The starting design was a 93-residue helical minibinder directed at a bacterial antibiotic biosynthesis monooxygenase.

Target sequence: MAVRVFIEREIDPGNEIKLHNLLLKLRAKAIQARGYISGQTLRSVDDPNRFLVISTWNSLEEWRNWENDPDRKAIQEEIDKLLRVPSRVSVYVYE

Starting binder: MSVEERLDEYVASLENVNLIEDGTNPYESAEYINELMDLLYALYKSEPKEKAKKILIKIIEKYSNEEVLGILGYFIGVALGDDRYLSLFEKIQ

Predicted starting complex, target first:
């Protein structure tokens, strides 16, 4: 069953370009992962330092495999240096 | 219209756009990345890797927007397995 994954991030001001480049790296790797369907990055209209990544995966298992992928983790470690608070991940199934 | 033609038209439309220095409207930066990556994913799904790479190399040779070319170079390296173009991405970091 397909899942939608929502990742909320809040950056320290001035890290916008660095975040964009790291999210590009993540997405370029994610499209190679089994089960990837789609992805997009959104930015809050109310807080320019808040970002939302929405992705769709063919199954929860395939999302979990990608979530634990060593390449993803390495890129996420670099993203974490830009964040005011830890990223928040929410995973939903279609009802 | 083919994925190659759509990608070429989109990259052409960005040729004279300053994608980094428009920091006053960050939504435009995110929108171009989302659209460009959607087209690259469509290319990735629709063509063999060697043909996709040849298409992207032609676009890199045709256009000059460093932000766009850096993204294409990164994609060629990471998704298509040819790291000779990764230096284009290093220029825009």
């Amino acid at each position: 069953m397909a899942v939608r994954v929502f990742i909320e991030r809040e950056i320290d001001p001035g890290n916008e370009i660095k975040l964009h480049n790291l999210l590009l790296k993540l997405r370029a790797k994610a499209i190679q992962a089994r089960g990837y369907i789609s992805g997009q990055t959104l930015r809050s209209v109310d807080d320019p330092n808040r970002f939302l990544v929405i992705s769709t995966w063919n199954s929860l298992e395939e999302w979990r495999n990608w979530e634990n992928d060593p390449d993803r983790k390495a890129i996420q470690e670099e993203i974490d240096k830009l964040l005011r608070v830890p990223s928040r991940v929410s995973v939903y199934v279609y009802e | 219209m083919s994925v190659e033609e759509r990608l070429d038209e989109y990259v052409a439309s960005l040729e004279n756009v300053n994608l980094i220095e428009d920091g006053t409207n960050p939504y435009e930066s995110a929108e171009y990345i989302n659209e460009l990556m959607d087209l690259l994913y469509a290319l990735y799904k629709s063509e063999p890797k060697e043909k996709a790479k040849k298409i992207l190399i032609k676009i890199i040779e045709k256009y000059s927007n460093e932000e766009v070319l850096g993204i294409l170079g990164y994609f060629i390296g990471v998704a298509l397995g040819d790291d000779r173009y990764l230096s284009l991405f290093e220029k825009i970091q």

All structures and binding outcomes were in silico predictions, not measurements.

The binder lay across a target helix and the neighboring strand. Binder I71, Y74, F75 and V78 in helix 4, with F89 in helix 5, covered the target helix from N21 to Q32. From binder helix 2, M37 rested on target L24 and R27, Y41 met target I31 and Y36, and N34 hydrogen-bonded to target R27 and the T41 backbone. At one edge, binder P26 and Y27 leaned on target R43.

## Mutant 1: Y74M and V78E

Binder Y74 lay against target K25 and A28, while V78 contacted target A28 and K29 and made a backbone hydrogen bond to Q32. The double replacement was predicted to impair binding, so the starting design remained the reference. No reliable pose emerged. Losing a ring and adding charge over target A28 may have spoiled the nonpolar packing.

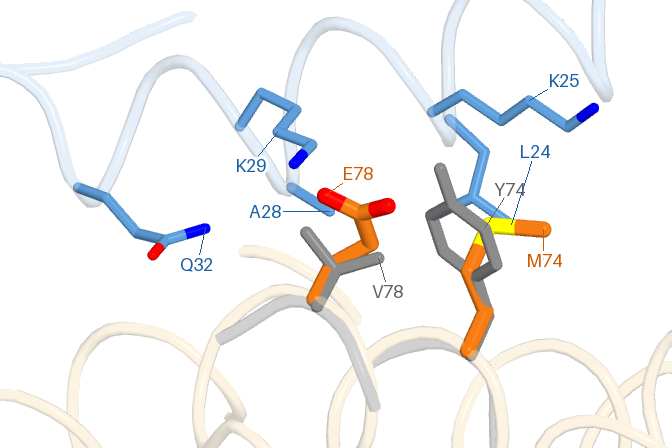
Y74M and V78E overlaid on the earlier pose near target K25, A28, K29 and Q32, with old side chains gray, new ones orange and target residues blue. Throughout, dashed lines are the polar contacts of just the one model drawn; the description keeps to bonds found in a majority of the models.

## Mutant 2: D38E

D38, in binder helix 2, only grazed target R27 and G39. Lengthening it by one methylene was predicted to impair binding. The mutant could not be placed with confidence, and such faint original contacts did not explain the loss.

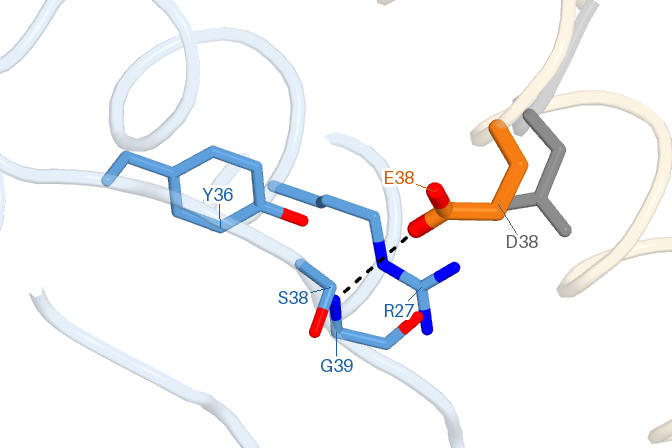
D38E beside target R27, Y36, S38 and G39.

## Mutant 3: Y44H and A79Y

Binder Y44 and A79 both brushed target I31 and Q32. Predicted binding was impaired, and the docking became uncertain. A tyrosine may have been too bulky for the alanine's place, although the histidine could also have been responsible.

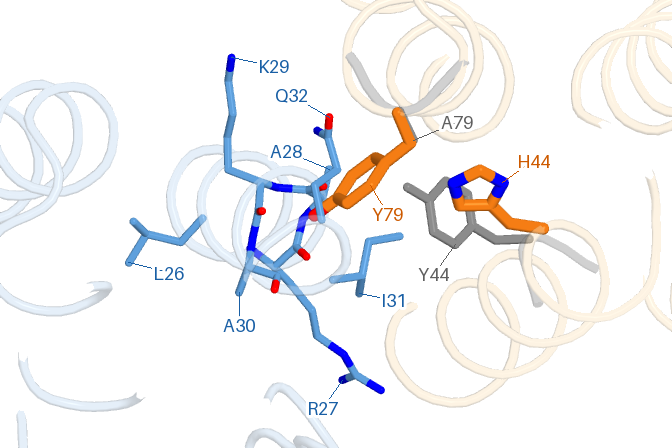
Y44H and A79Y overlaid on the earlier pose along target L26 to Q32.

## Mutant 4: Y41W and Y44K

Binder Y41 sat against target I31 and Y36 and hydrogen-bonded to the Y36 backbone, with binder Y44 at the fringe of target I31 and Q32. Together the replacements were predicted to impair binding. Without a dependable pose, crowding by the indole could not be told apart from an effect of the new positive charge.

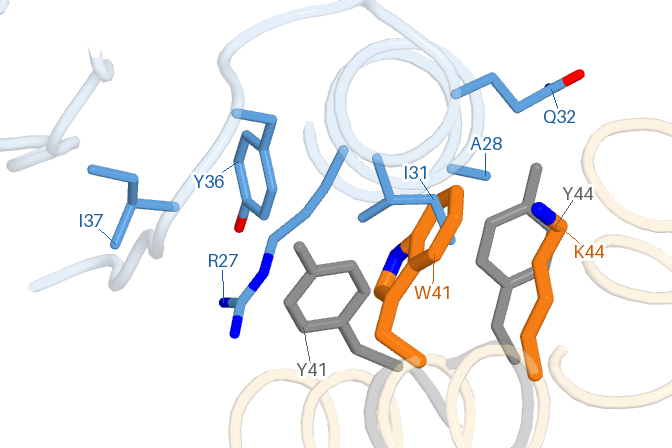
Y41W and Y44K overlaid on the earlier pose near target I31, Q32, Y36 and I37.

## Mutant 5: N25I

N25, in the binder loop before helix 2, had no lasting contact with the target. Isoleucine was predicted to improve binding greatly, and this mutant became the reference. I25 nestled against target E16, I17 and H20, and its backbone hydrogen-bonded to target E16 and R43. Binder Y27 gained target P48, while binder P26 left target R43. The branched nonpolar side chain probably anchored the loop where its backbone could bond.

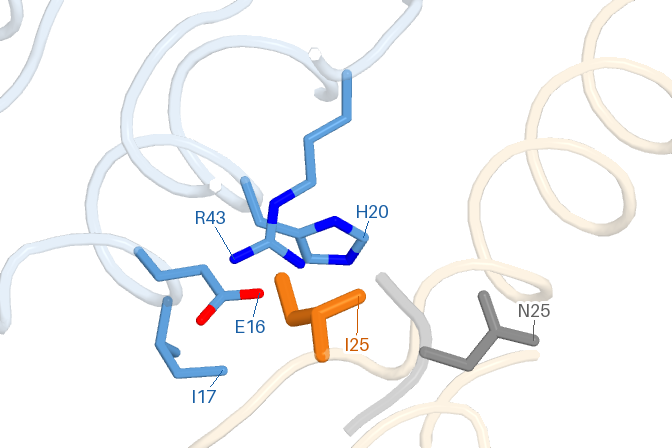
N25I near target E16, I17, H20 and R43, with the old binder overlaid on the new pose.

## Mutant 6: A30Y and Q93E

A30 in binder helix 2 scarcely reached target T41, and the binder's terminal Q93 skimmed target N21 and K25. The pair improved predicted binding, and both were carried into the new reference. Y30 spread over target T41, R43 and F51, while E93 contacted target N21 and formed a salt bridge with K25. Contacts with target P48 and K29 were lost. Covering the strand surface and pairing charges could each have helped.

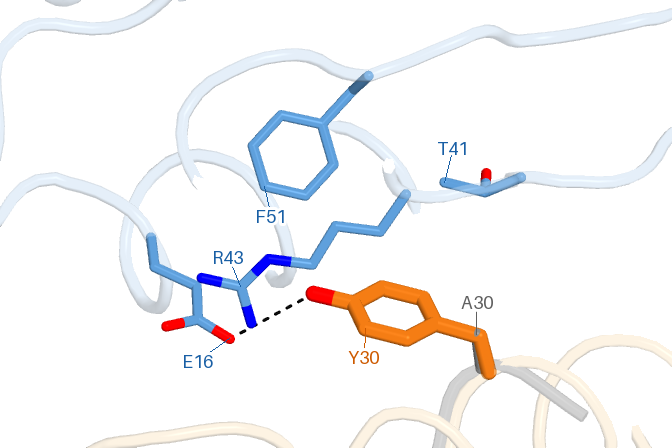
A30Y with target E16, T41, R43 and F51.

## Mutant 7: I20A

Binder loop residue I20 rested on target I17. Trimming it to alanine was predicted to impair binding. A20 hardly reached that isoleucine, suggesting the loss of a useful hydrophobic contact, which extra packing by binder V78 did not repay.

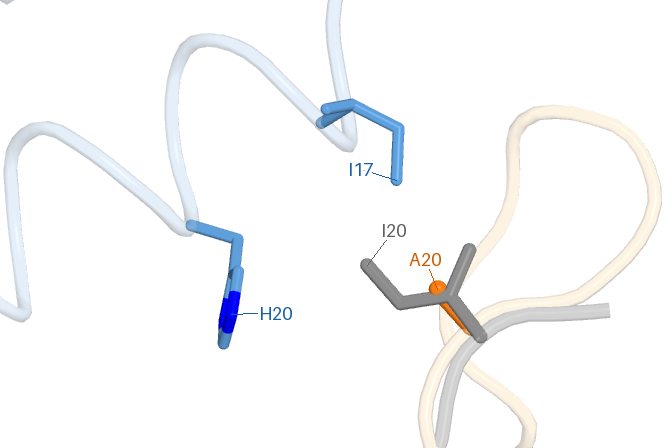
I20A near target I17 and H20.

## Mutant 8: F89Q

In the reference, binder F89 lay against target N21 and K25. Glutamine was predicted to impair binding severely. Q89 hydrogen-bonded to target N21, but the ring's packing disappeared, as did the salt bridge from binder E93 to target K25, and helix 4 contacts shifted. The ring may have both covered the lysine's nonpolar stem and positioned it for charge pairing.

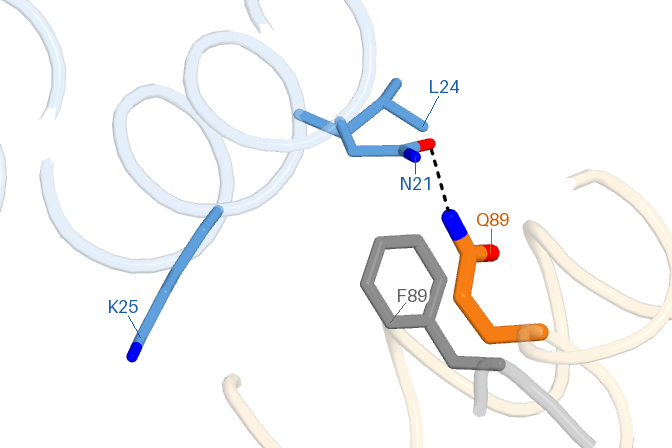
F89Q with target N21, L24 and K25.

## Mutant 9: Y74E and F75V

These adjacent rings in binder helix 4 covered the target helix, Y74 at target K25 and A28 and F75 at target I31. Replacing both impaired predicted binding. E74 kept only target K25, V75 fell almost out of reach of target I31, and binder E93 lost its contacts, including the salt bridge. Reduced aromatic coverage was a likely cause, and the new glutamate may also have disturbed the charge pair.

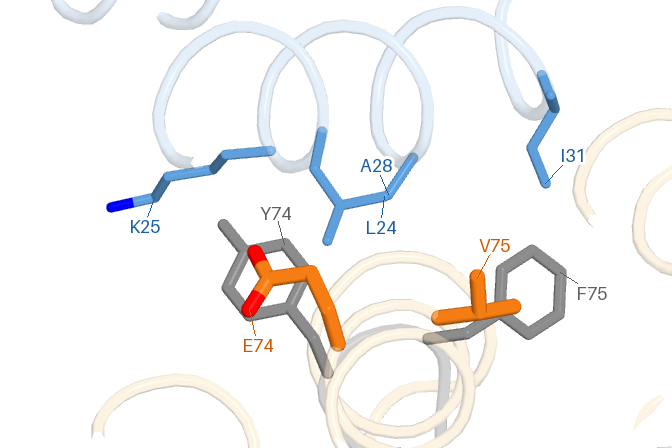
Y74E and F75V facing target L24, K25, A28 and I31.

## Mutant 10: T24K

T24 in the binder loop hydrogen-bonded to target E16. Lysine left predicted binding about the same and was not kept. K24 lay against target E16 without forming a salt bridge, while binder I25 lost its packing there. One modest contact seemed to have been traded for another.

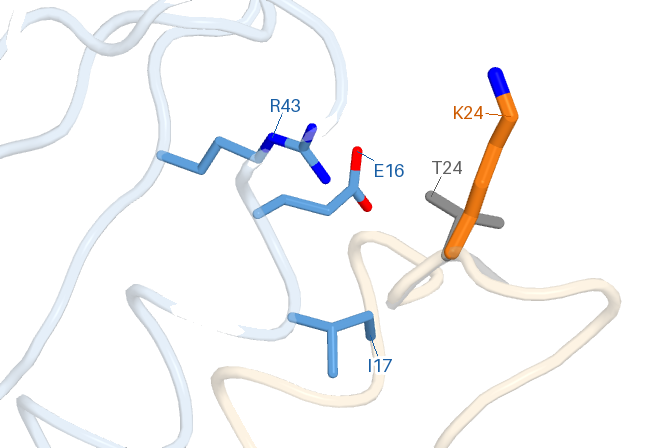
T24K near target E16, I17 and R43.

## Mutant 11: T24F

The same binder threonine, bonded to target E16, was replaced by phenylalanine. No appreciable change in binding was predicted, and the reference stood. F24 only brushed target E16 and I17, which suggested that the threonine's hydrogen bond contributed little and that the ring found little to cover.

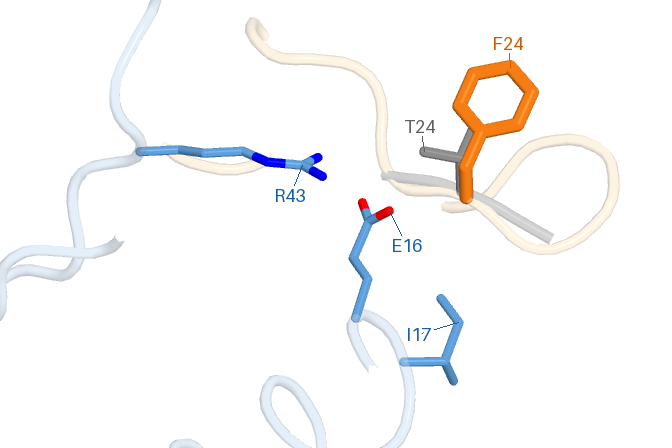
T24F near target E16, I17 and R43.

## Mutant 12: Y41F

Binder Y41 set its ring against target I31 and Y36 and hydrogen-bonded to the latter's backbone. Removing the hydroxyl was predicted to be roughly neutral, so tyrosine stayed. F41 retained both packing contacts and added target I37. The hydrogen bond was apparently either dispensable or offset by that extra contact.

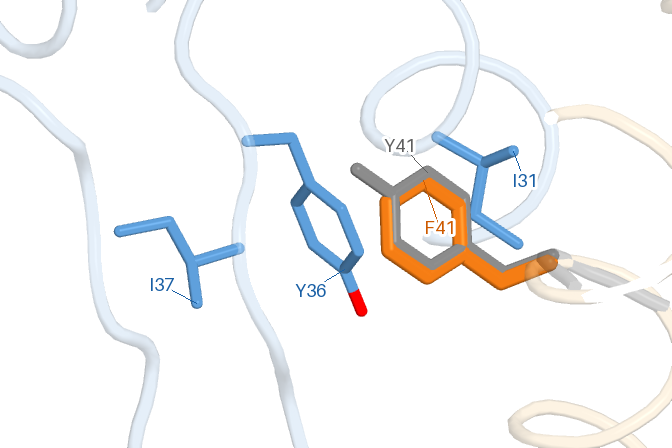
Y41F with target I31, Y36 and I37.

## Mutant 13: I25Y and Y74I

Binder I25 sat on target E16, I17 and H20, and binder Y74 on target K25 and A28. This exchange was predicted to impair binding. Y25 kept the backbone bonds and added a hydrogen bond to target H20, but no longer packed against E16. I74 contacted target L24 in place of A28, and binder E93 lost its salt bridge. These losses presumably outweighed the gains, though neither replacement could be singled out.

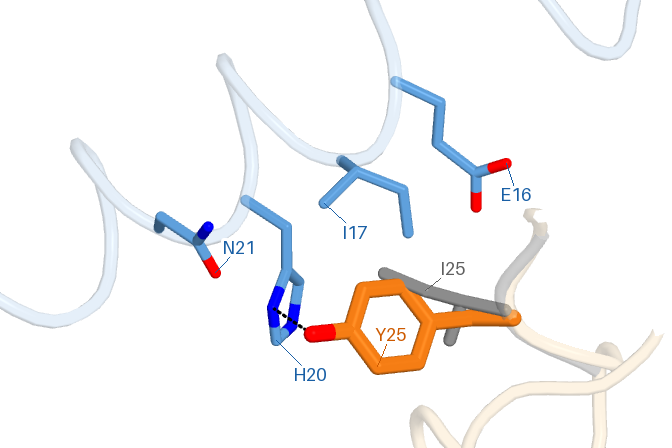
I25Y among target E16, I17, H20 and N21.

## Mutant 14: I92D

I92, in binder helix 5, made only glancing contact with target N21. With aspartate there, predicted binding was impaired. D92 had no persistent target partner, and neighboring E93 lost its contact with target N21. These small changes explained little, although the charge may have unsettled the end of the binder's helix.

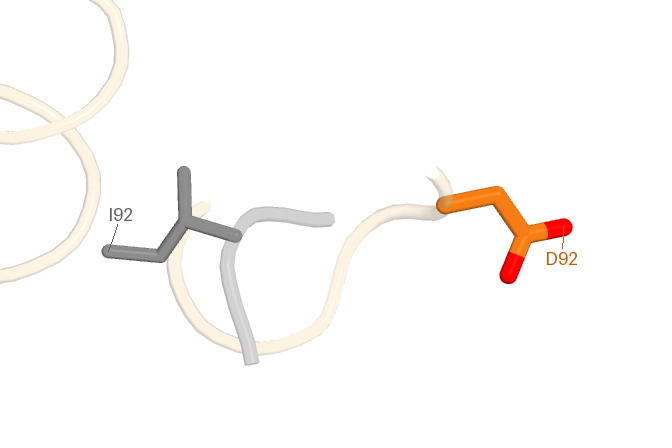
I92D with the old binder overlaid on the new pose and no target residue close enough to draw.

## Mutant 15: E93L

Binder E93 touched target N21 and formed the salt bridge with K25. Leucine was predicted to impair binding sharply. L93 still touched target N21 but could not pair with the lysine, and added packing by binder V78 and F89 did not compensate. This single replacement pointed to the charge as the glutamate's main contribution.

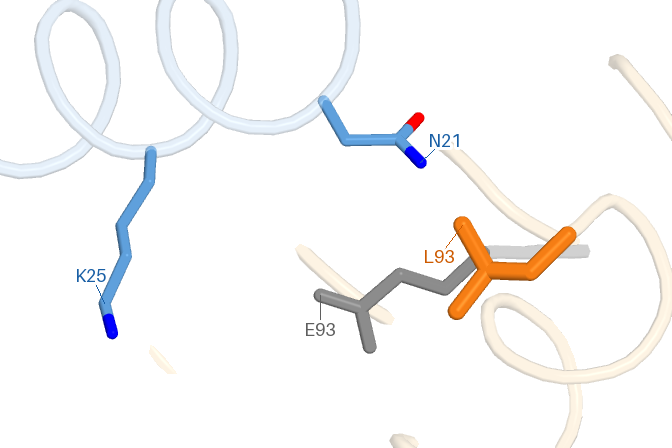
E93L beside target N21 and K25.

## Mutant 16: T24H and N34D

Binder T24 bonded to target E16, while binder N34 contacted target Q40 and hydrogen-bonded to R27 and the T41 backbone. Predicted binding was essentially unchanged, and neither replacement was adopted. H24 grazed target E16 and I17. D34 kept the asparagine's partners, now meeting target R27 through a salt bridge. The cost of desolvating a carboxylate may have cancelled that gain, or the two replacements may have offset each other.

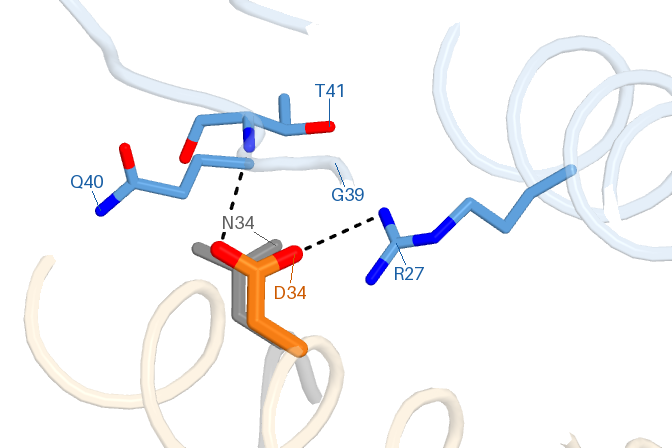
N34D with target R27, G39, Q40 and T41.

## Mutant 17: Y41N

Binder Y41 still contacted target I31 and Y36, with its hydrogen bond to the Y36 backbone. Asparagine was predicted to improve binding, making this mutant the reference. N41 kept both packing partners and bonded to the backbone of target I37 instead. Binder K45 gained a hydrogen bond to the target I31 backbone and binder F75 reached target A28, though E93 lost target N21. Since phenylalanine had been neutral, the benefit plausibly came from a compact amide that could bond to the strand and let its neighbors approach.

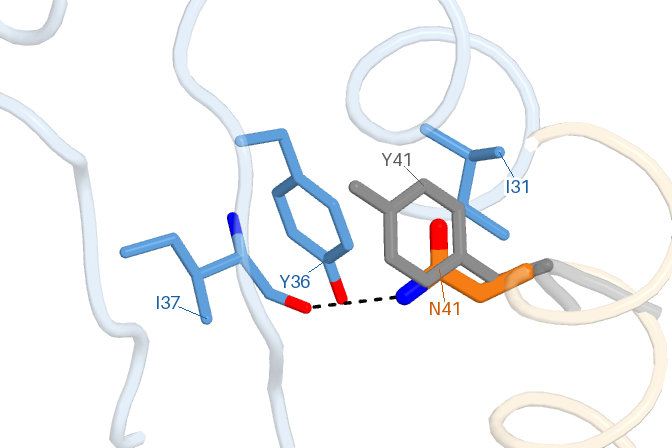
Y41N with target I31, Y36 and I37.

## Mutant 18: I25Q and Y27W

Binder I25 held the loop against target E16, I17 and H20, while binder Y27 lay along target R43, S44 and V45 and bonded to the S44 backbone. The combination was predicted to impair binding heavily. Q25 made no sustained contact, and W27 merely skimmed target R43. A polar residue at 25 probably released the loop, echoing the original asparagine, but the larger ring at 27 may also have fitted poorly.

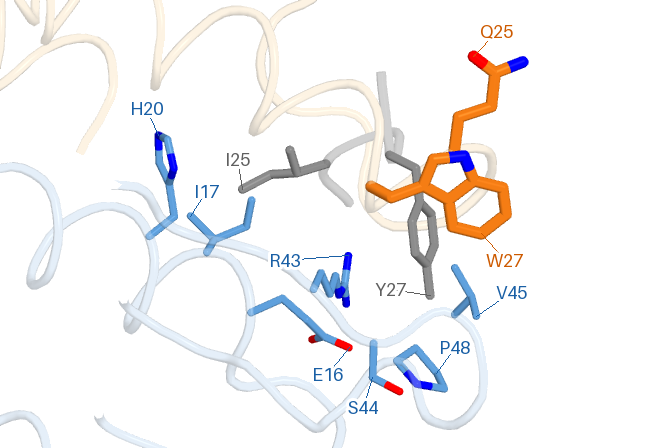
I25Q and Y27W near target E16, I17, H20, R43, S44 and V45.

## Mutant 19: Y44W

In the reference, binder Y44 rested against target I31 and Q32. Tryptophan made little difference to predicted binding and was not retained. W44 kept both contacts and hydrogen-bonded to the target I31 backbone, while binder K45 switched from that backbone to target Y36. The rearranged bonds seemed to offer no net advantage.

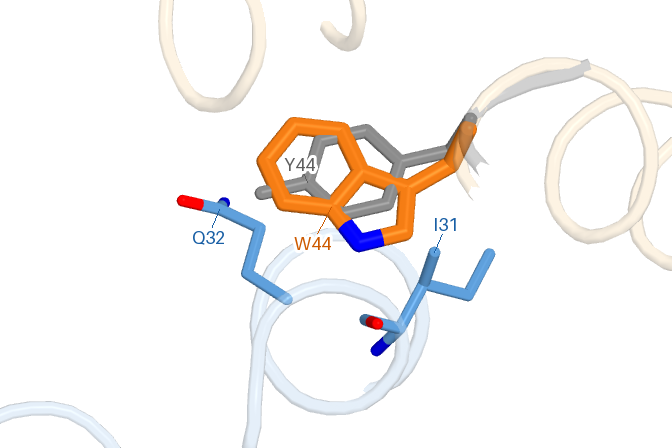
Y44W beside target I31 and Q32.

## The final design and the target's preferences

Mutant 17 ranked best overall. It carried N25I, A30Y, Y41N and Q93E, which together were predicted to improve binding greatly over the start, with a confidently modelled interface.

Final binder: MSVEERLDEYVASLENVNLIEDGTIPYESYEYINELMDLLNALYKSEPKEKAKKILIKIIEKYSNEEVLGILGYFIGVALGDDRYLSLFEKIE

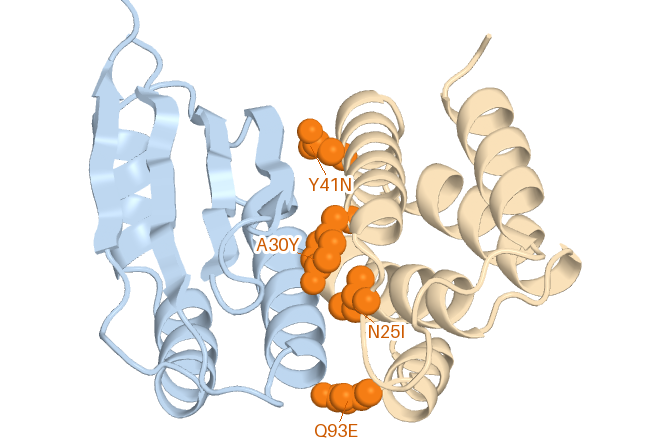
The final complex, with the target pale blue, the binder pale orange and the side chains that differ from the start as orange spheres.

Along the target helix, the predictions favored broad nonpolar coverage from binder M37, I71, Y74, F75, V78 and F89, with a glutamate at binder 93 to pair with target K25. The ring at 89 and the acid at 93 had the clearest support, since replacing either alone caused a large predicted loss. Near target I17 and H20, they favored hydrophobic loop residues, with isoleucine at binder 20 and 25.

Toward the target strand, the preferred design had tyrosines at binder 27 and 30, although neither was tested alone. It also had short polar side chains at 34 and 41 that bonded to the target backbone. Binder 24 tolerated varied chemistry, and 44 accepted either tyrosine or tryptophan.

The predictions argued against shrinking binder I20, lengthening D38, placing a polar amide at 25 or 89, or putting an acid at 92. Paired replacements that removed the helix 4 rings or added bulk at 41 or 79 also fared poorly. Every mutant that broke the salt bridge to target K25, directly or from elsewhere in the binder, was predicted to bind less well.